Researcher: The target is a bacterial LysM peptidoglycan-binding domain-containing protein, or possibly one domain of it: MPGAENAGKPGYYTVKPGDTLIRIGLENGQSWKDIARWNNLENANLIEVGQVLRVVPPAAAAATAVAS

The starting antibody Fv, numbered sequentially along each chain, is: VH: QVQLVESGGGLVKPGGSLRLSCAASGFNFNDALMNWVRQAPGKGLEWVGRILSKGQGGTTDHAAPVKGRFAISRDDSENTLYLQMNSLKTEDTAVYYCTTEPQEEVGGEDDLVEVWGQGTMVTVSS VL: DIQMTQSPSSLSASVGDRVTITCRAGQSIKRFLNWYQQKPGKAPKLLIYAASILYSGVPSRFSGSGSGTDFTLTISSLQREDFATYYCQQFREYTSFGGGTKVEIK

Predicted complex (target, then binder):
Amino acid sequence: MPGAENAGKPGYYTVKPGDTLIRIGLENGQSWKDIARWNNLENANLIEVGQVLRVVPPAAAAATAVAS
Amino acid sequence: QVQLVESGGGLVKPGGSLRLSCAASGFNFNDALMNWVRQAPGKGLEWVGRILSKGQGGTTDHAAPVKGRFAISRDDSENTLYLQMNSLKTEDTAVYYCTTEPQEEVGGEDDLVEVWGQGTMVTVSS
Amino acid sequence: DIQMTQSPSSLSASVGDRVTITCRAGQSIKRFLNWYQQKPGKAPKLLIYAASILYSGVPSRFSGSGSGTDFTLTISSLQREDFATYYCQQFREYTSFGGGTKVEIK
Repeated sequence: MPGAENAGKPGYYTVKPGDTLIRIGLENGQSWKDIARWNNLENANLIEVGQVLRVVPPAAAAATAVAS
Repeated sequence: QVQLVESGGGLVKPGGSLRLSCAASGFNFNDALMNWVRQAPGKGLEWVGRILSKGQGGTTDHAAPVKGRFAISRDDSENTLYLQMNSLKTEDTAVYYCTTEPQEEVGGEDDLVEVWGQGTMVTVSS
Repeated sequence: DIQMTQSPSSLSASVGDRVTITCRAGQSIKRFLNWYQQKPGKAPKLLIYAASILYSGVPSRFSGSGSGTDFTLTISSLQREDFATYYCQQFREYTSFGGGTKVEIK
């Protein structure tokens, strides 16, 4: 499954039955568009059960914001 | 045009059966989470049940008042959602709507699309 | 099954009035809350998605707020076409609707 190496890590979410990217965003307090961008998803409707998604801002983006 | 059209409503006696159809067009039905919602005359909206897309697991869930009596199915090759209603009761009398959960419109300018059909009337009466 | 309590059940108002409708969930639904408008003989129309996001084509006089258990729909200046019944809907655990609020001409 995509992202399986990150399963269980902080800031990652494993897609469950009935999830949509929109619902995952609402559950994790994030914009679904941001989640799509962080995971390079071209179509939000093509997530699969068991897929592991990053649901927090990337650490590199956070480090860049601090340096500014 | 994004559209849902319900059909199959009518008059049926208590204990009878009826099958409703919901024809979808203008969007990707195969990826859609579909709901049935009903409204008794002069009353509010009441959720009946849902069916997941095949990619989401394809399972169904039903509201307690209809569990065991109603069954939701879909035919992705025909872009059609179904509601099989068995052991009908007078309290099942309502307009039945099919609707989608919000989803991204493929090829459209809008970020989210949410669709309702016009409804089909089911009357359960002696 | 999450209970949704909507109030008031009905109200009378004049064109130009500010109208506020509330919805309370029996347990936290975060921002999994939609608002719908329904006119007699018609299917519901989505107004507000995810507590506060205005759906495409909906006039800006409609706004939504809240999270967790308490939610509000506000119409800042009521228009003739806004006389309708309004429903909240939670969609965090399956789905359920509030009992509706009928907005009538005073």

Where is the site?

Modeller: It spans the target's loop from Lys16 to Thr20, helical residues including Ile22, Arg23, Leu26, Glu27, Trp32 and Lys33, and the loop from Asn43 to Val49. All structures and binding effects here are computed, not measured. Each mutant is compared with the baseline, the best design so far.

Researcher: True or false: with heavy-chain Q56Y/L112F and light-chain R31M, the antibody no longer binds as well as the starting design.

Modeller: False; predicted binding is about the same, so the baseline stands. Heavy-chain Tyr56 loses glutamine's hydrogen bond to the target's Gly18, keeps the one to Asp19, and lies against Pro17 through Asp19 and Val49. Heavy-chain Phe112 holds the target's Ile22 but loses Trp32, while light-chain position 31 still only grazes target Leu26. Gains and losses may cancel.

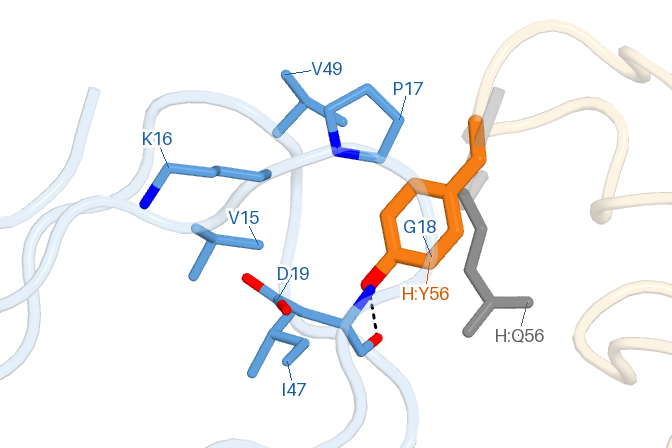
Heavy-chain Q56Y near target Pro17, Gly18, Asp19 and Val49, with the old side chain gray, the new one orange and target residues blue. These views use one predicted model apiece and draw its polar contacts as dashes; the text goes by what most predictions agree on, which may be fewer bonds.

Researcher: I'm tempted to drop heavy-chain L52E with light-chain F32Y/F91L. Would that mean missing a better binder?

Modeller: No, drop it; predicted binding declines sharply. In the baseline, heavy-chain Leu52 rests on the target's Gly18, and both light-chain phenylalanines meet its Arg23 and Leu26. The mutant cannot be placed reliably on the target, so contacts cannot show which substitution is responsible.

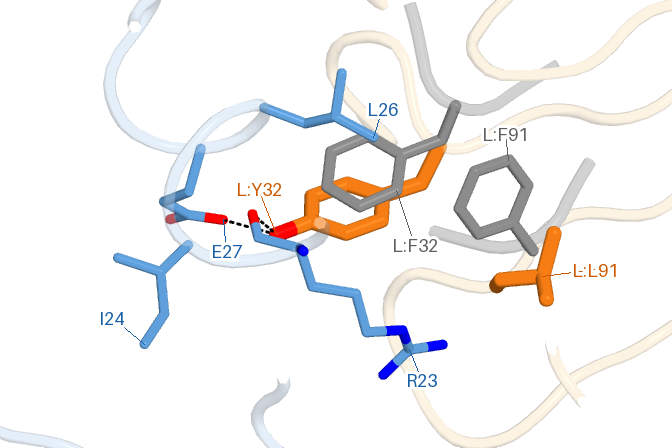
Light-chain F32Y/F91L with target Arg23, Leu26 and Glu27.

Researcher: Could heavy-chain L33F/S53N/G55F weaken the interaction?

Modeller: Unlikely; it is predicted to strengthen it, and becomes the baseline. All three positions previously made little or no contact. Now heavy-chain Phe33 covers the target's Gly18, Asp19 and Thr20, heavy-chain Asn53 hydrogen-bonds to the backbone of target Asn45, and heavy-chain Phe55 meets target Leu46. Larger side chains plausibly fill unused space against both target loops, though none earns individual credit.

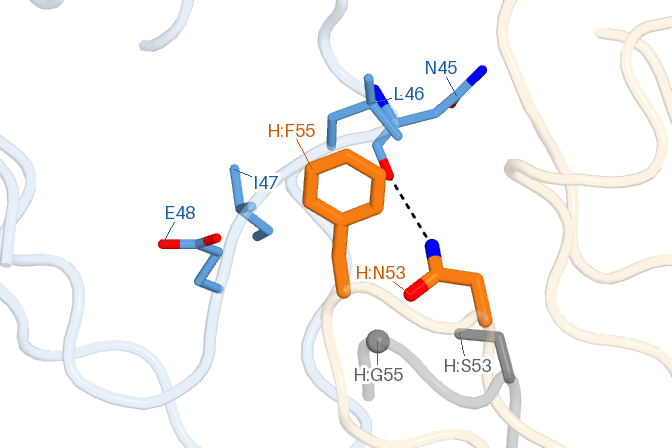
Heavy-chain S53N/G55F beside target Asn45, Leu46 and Ile47.

Researcher: Would one anticipate heavy-chain D110N binding less well than this baseline?

Modeller: No, comparable binding is anticipated, and it is not adopted. Neither side chain makes lasting contact with the target, so removing this CDR-H3 charge seems to matter little.

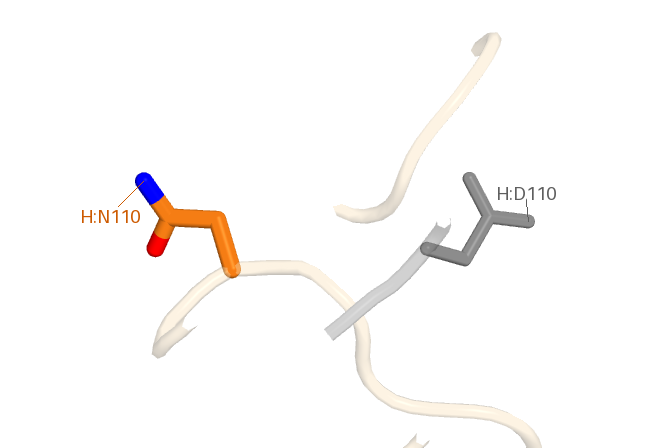
Heavy-chain D110N, with the old binder laid onto the new pose and no target residue close enough to draw.

Researcher: Evaluate heavy-chain E104D against the baseline.

Modeller: It is predicted to outperform it, and is carried forward. Glutamate's backbone hydrogen bond to the target's Asn45 survives, and aspartate adds contact with Trp32 and Ala44. The charge is unchanged, so the shorter side chain probably just fits better.

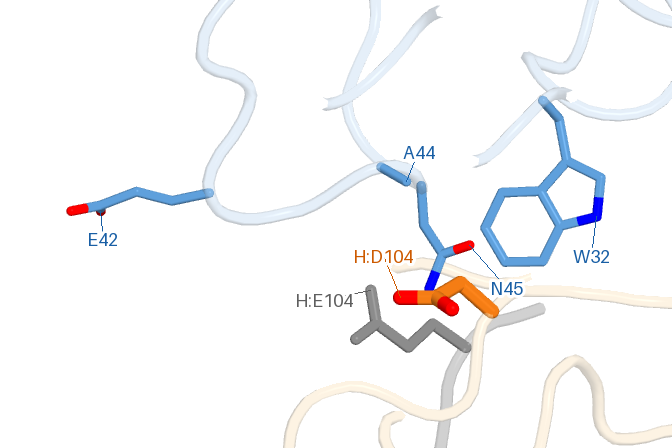
Heavy-chain E104D among target Trp32, Ala44 and Asn45.

Researcher: Is heavy-chain D110N with light-chain F32I something I'd regret ordering?

Modeller: No, predicted binding improves, and both join the baseline. Heavy-chain position 110 goes from brushing the target's Lys33 to resting against it. Light-chain Ile32 meets target Arg23, Leu26 and Glu27 as phenylalanine did, while light-chain Tyr49 shifts from target Ile22 to Trp32. D110N alone was neutral, but on an earlier baseline, so the credit is uncertain.

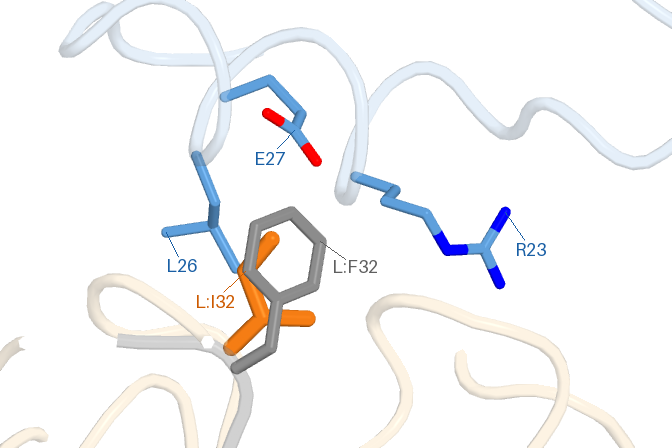
Light-chain F32I against target Arg23, Leu26 and Glu27.

Researcher: True or false: with heavy-chain L112N, the antibody no longer matches the baseline.

Modeller: True, it is predicted to bind less well, so the leucine stays. Leucine sits against the target's Ile22 and Trp32, whereas asparagine only skims Ile22. Heavy-chain Asp104 also loses the hydrogen bond to target Trp32 and salt bridge to Lys33 that it has in this baseline. A polar amide probably suits this hydrophobic patch poorly.

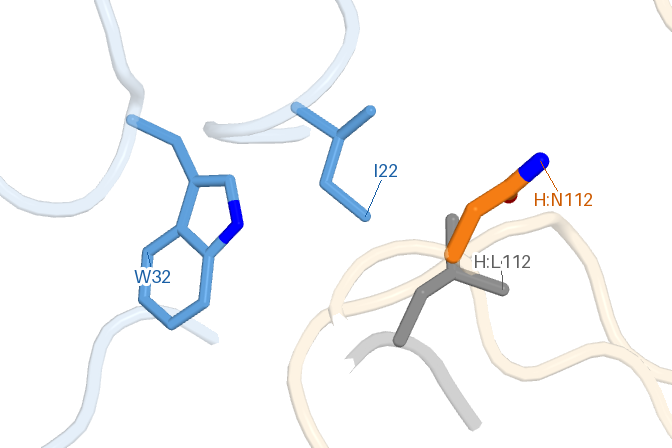
Heavy-chain L112N beside target Ile22 and Trp32.

Researcher: If I drop heavy-chain V106S, am I missing a better binder?

Modeller: No, predicted binding is about the same, so we keep valine. It contacts the target's Asn43, while serine merely grazes Lys33. Heavy-chain Asp111 gains contact with that lysine, perhaps compensating.

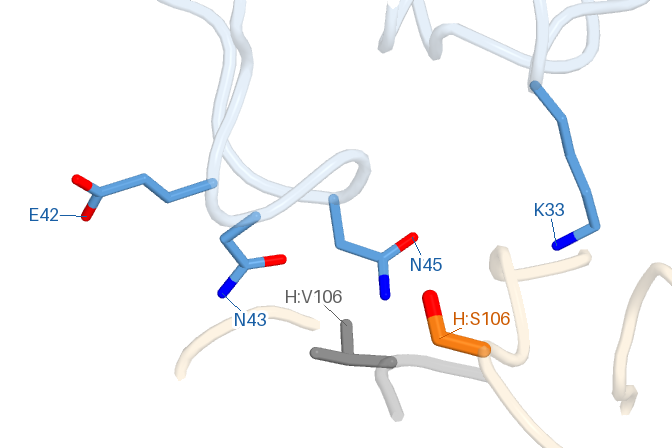
Heavy-chain V106S near target Lys33 and Asn43.

Researcher: Could heavy-chain E105L weaken the interaction?

Modeller: Unlikely; predicted binding stays similar, and the baseline stands. Glutamate brushes the target's Lys33, and leucine brushes its Asn45. Heavy-chain Asp104 loses its bonds to target Trp32 and Lys33, but heavy-chain Asp111 takes over the salt bridge, suggesting that CDR-H3 can serve that lysine in different ways.

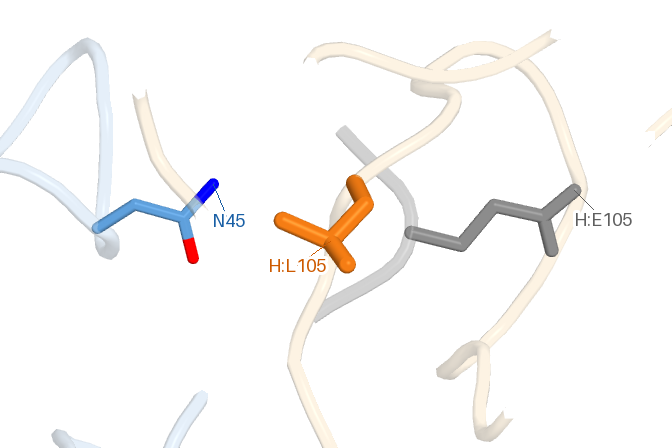
Heavy-chain E105L near target Asn45, with the old binder laid onto the new pose.

Researcher: Would one anticipate weaker binding from heavy-chain L52P/D104Y with light-chain Y49D?

Modeller: Yes, much weaker binding is anticipated, so none is kept. Heavy-chain Pro52 loses leucine's contact with the target's Gly18, and light-chain Asp49, in the framework, loses tyrosine's contact with target Trp32. Heavy-chain Tyr104 still touches target Trp32 and Ala44, but gives up aspartate's bonds to Trp32 and Lys33. Heavy-chain Glu101 also loses its salt bridge to target Arg23. The damage is too widespread to assign.

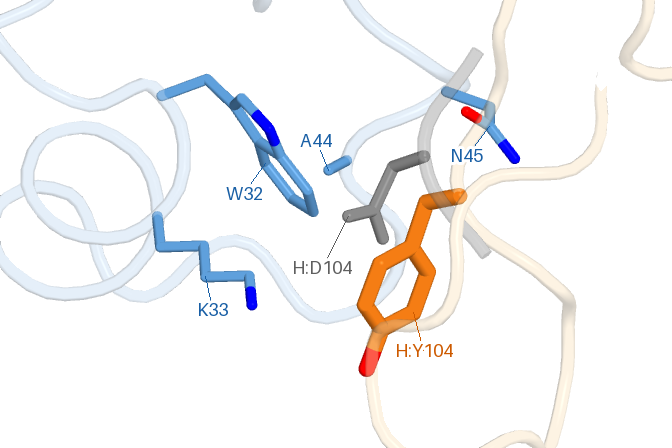
Heavy-chain D104Y with target Trp32, Lys33, Ala44 and Asn45.

Researcher: Evaluate heavy-chain R50S against the baseline.

Modeller: It is predicted to underperform by a wide margin, so arginine stays. Arginine lies near the target's Arg23, a seemingly repulsive pairing that serine removes without making contacts of its own. Yet heavy-chain Asp104 loses its bonds to target Trp32 and Lys33, and light-chain Tyr49 leaves Trp32. The arginine may support the antibody's loops; its own contacts do not explain the result.

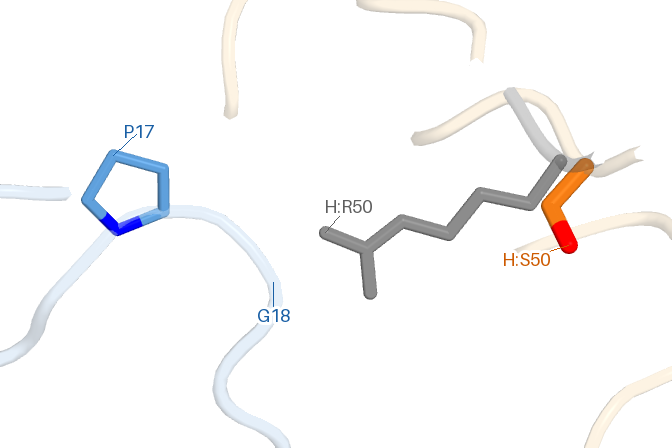
Heavy-chain R50S near target Pro17 and Gly18.

Researcher: Would I regret ordering the light-chain reversion I32F?

Modeller: Not really; predicted binding is essentially unchanged, and isoleucine stays. Both hydrophobic side chains meet the target's Arg23, Leu26 and Glu27, although light-chain Tyr49 returns from target Trp32 to Ile22. This cautions against crediting isoleucine alone for the earlier gain.

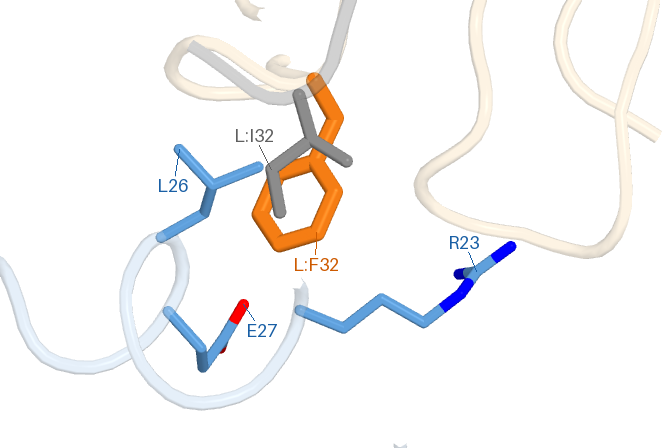
Light-chain I32F against target Arg23, Leu26 and Glu27.

Researcher: True or false: heavy-chain Q56R no longer binds as well as the baseline.

Modeller: True; predicted binding is far worse, so glutamine remains. It hydrogen-bonds to the target backbone at Gly18, Asp19 and Ile47 and touches Val49. Arginine keeps the Asp19 and Ile47 bonds but loses Gly18 and Val49, and heavy-chain Asp104 loses its bonds to target Trp32, Lys33 and Asn45. Tyrosine was tolerated in an earlier combination, so charge or shape seems a likelier problem than bulk.

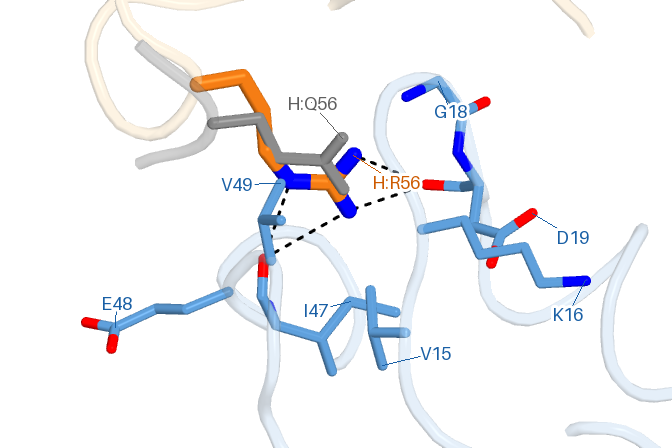
Heavy-chain Q56R among target Gly18, Asp19, Ile47 and Val49.

Researcher: I'm tempted to drop heavy-chain P102L. Would I miss a better binder?

Modeller: Yes, keep it; it is predicted to bind better and becomes the baseline. Proline only grazes the target's Ile22, whereas leucine settles against its Asn45. Heavy-chain Gln103 gains a hydrogen bond to the backbone of target Leu21, although heavy-chain Asp104 leaves target Trp32. Removing proline's backbone constraint may let CDR-H3 seat differently.

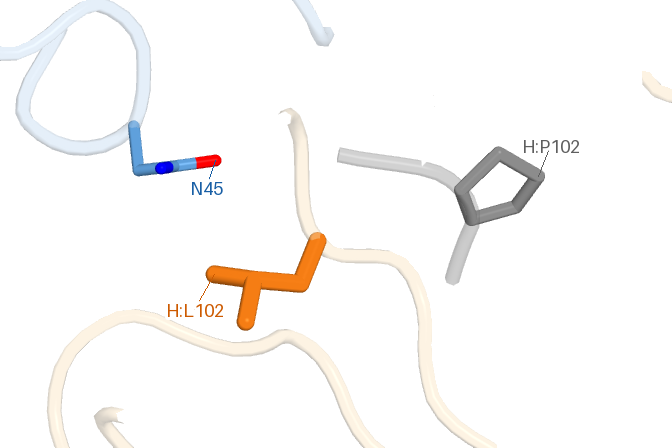
Heavy-chain P102L beside target Asn45, with the old binder laid onto the new pose.

Researcher: Could heavy-chain E105L/V106S/E109T weaken the interaction?

Modeller: Unlikely; predicted binding stays similar, so they are not adopted. Where glutamate hardly reached the target, heavy-chain Leu105 spreads over its Trp32, Lys33, Ala36, Asn43 and Ala44. But heavy-chain Ser106 gives up valine's contacts with target Trp32 and Lys33, and position 109 stays clear throughout. One hydrophobic side chain apparently replaces another.

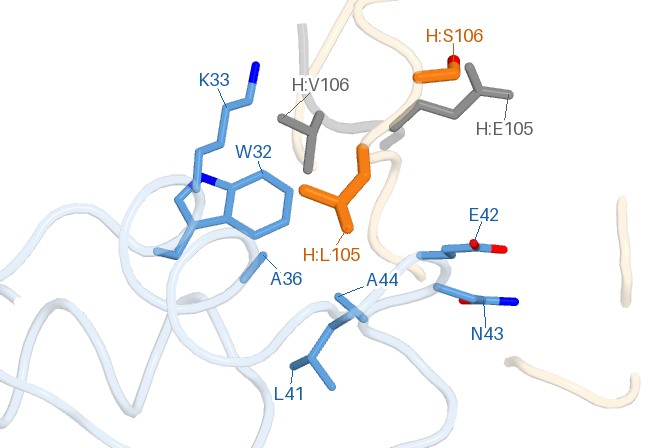
Heavy-chain E105L/V106S near target Trp32, Lys33, Ala36 and Asn43.

Researcher: Would one anticipate light-chain F91L binding less well?

Modeller: No, comparable binding is anticipated; phenylalanine stays. Its backbone hydrogen bond to the target's Arg23 gives way to a glancing contact, apparently at little cost. That hints that F91L alone did not cause the earlier decline with heavy-chain L52E and light-chain F32Y, though the baseline has changed.

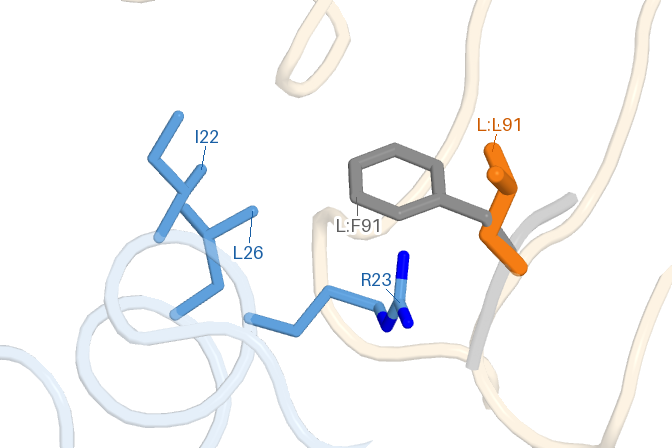
Light-chain F91L near target Ile22, Arg23 and Leu26.

Researcher: Evaluate heavy-chain F33Y/L52Q with light-chain A50P.

Modeller: It is predicted to fall far below the baseline, and is set aside. Heavy-chain Tyr33 gains a hydrogen bond to the backbone of target Asp19, but no longer lies against Gly18 or Asp19. Heavy-chain Gln52 loses most of leucine's contact with target Pro17 and Gly18, while light-chain Pro50 still meets target Leu26. Heavy-chain Glu101 loses target Arg23, and heavy-chain Leu112 loses Ile22. Added polarity may suit the Gly18 loop poorly, but no substitution is isolated.

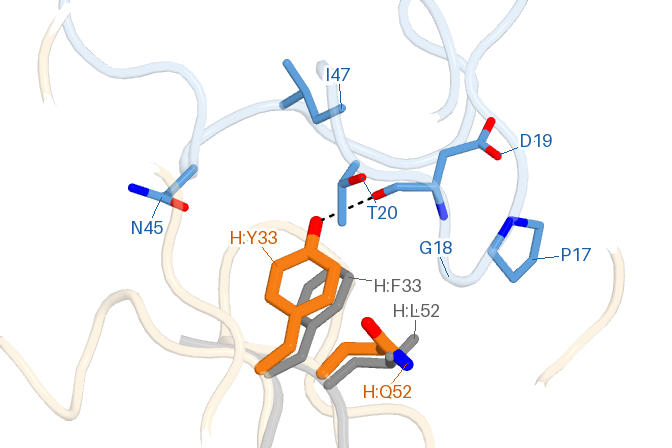
Heavy-chain F33Y/L52Q along target Pro17, Gly18, Asp19 and Thr20.

Researcher: Is light-chain R31K something I'd regret ordering?

Modeller: Not really; predicted binding is about the same, and arginine stays. Both side chains are positive and only skim the target's Leu26, so little changes at this CDR-L1 position.

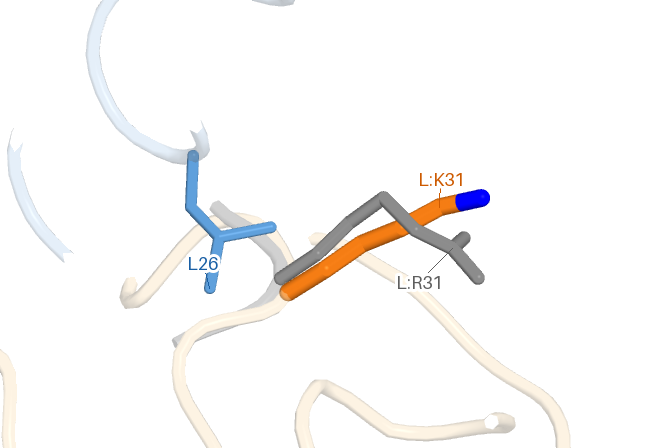
Light-chain R31K near target Leu26.

Researcher: Which design is best overall?

Modeller: The one carrying heavy-chain L33F/S53N/G55F/P102L/E104D/D110N and light-chain F32I. It is predicted to bind far better than the start, with a confidently modelled interface.

Its sequence is: VH: QVQLVESGGGLVKPGGSLRLSCAASGFNFNDAFMNWVRQAPGKGLEWVGRILNKFQGGTTDHAAPVKGRFAISRDDSENTLYLQMNSLKTEDTAVYYCTTELQDEVGGENDLVEVWGQGTMVTVSS VL: DIQMTQSPSSLSASVGDRVTITCRAGQSIKRILNWYQQKPGKAPKLLIYAASILYSGVPSRFSGSGSGTDFTLTISSLQREDFATYYCQQFREYTSFGGGTKVEIK

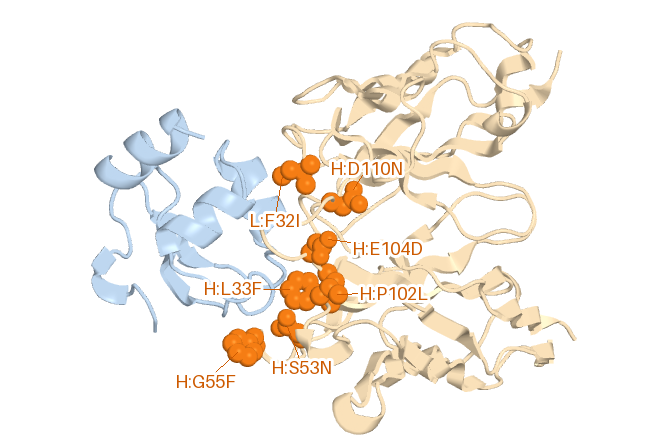
The whole final complex, with the target pale blue, the binder pale orange and side chains that differ from the start as orange spheres.

Researcher: What does this target want from a binder?

Modeller: The predictions favor covering both target loops. Heavy-chain Phe33 and Leu52 give hydrophobic cover around the target's Gly18, and heavy-chain Phe55 and Leu102 do so at its Leu46 and Asn45. Neutral amides at heavy-chain 53, 56 and 103 hydrogen-bond to the target's backbone.

On the helices, they favor hydrophobic side chains: heavy-chain Leu112 at target Ile22, heavy-chain Val106 at target Trp32, and light-chain isoleucine or phenylalanine 32 at target Leu26. Heavy-chain Glu101 and Asp111 pair with the target's Arg23 and Lys33, and light-chain Lys30 and Arg92 with its Glu27. Aspartate is preferred to glutamate at heavy-chain 104, although its contacts shift.

In the heavy chain, they disfavor asparagine at 112, arginine at 56 and serine in place of Arg50, despite the apparent charge clash. Replacing heavy-chain Leu52 also looks risky: every mutant that does so is predicted to bind far worse, though each carries other substitutions too.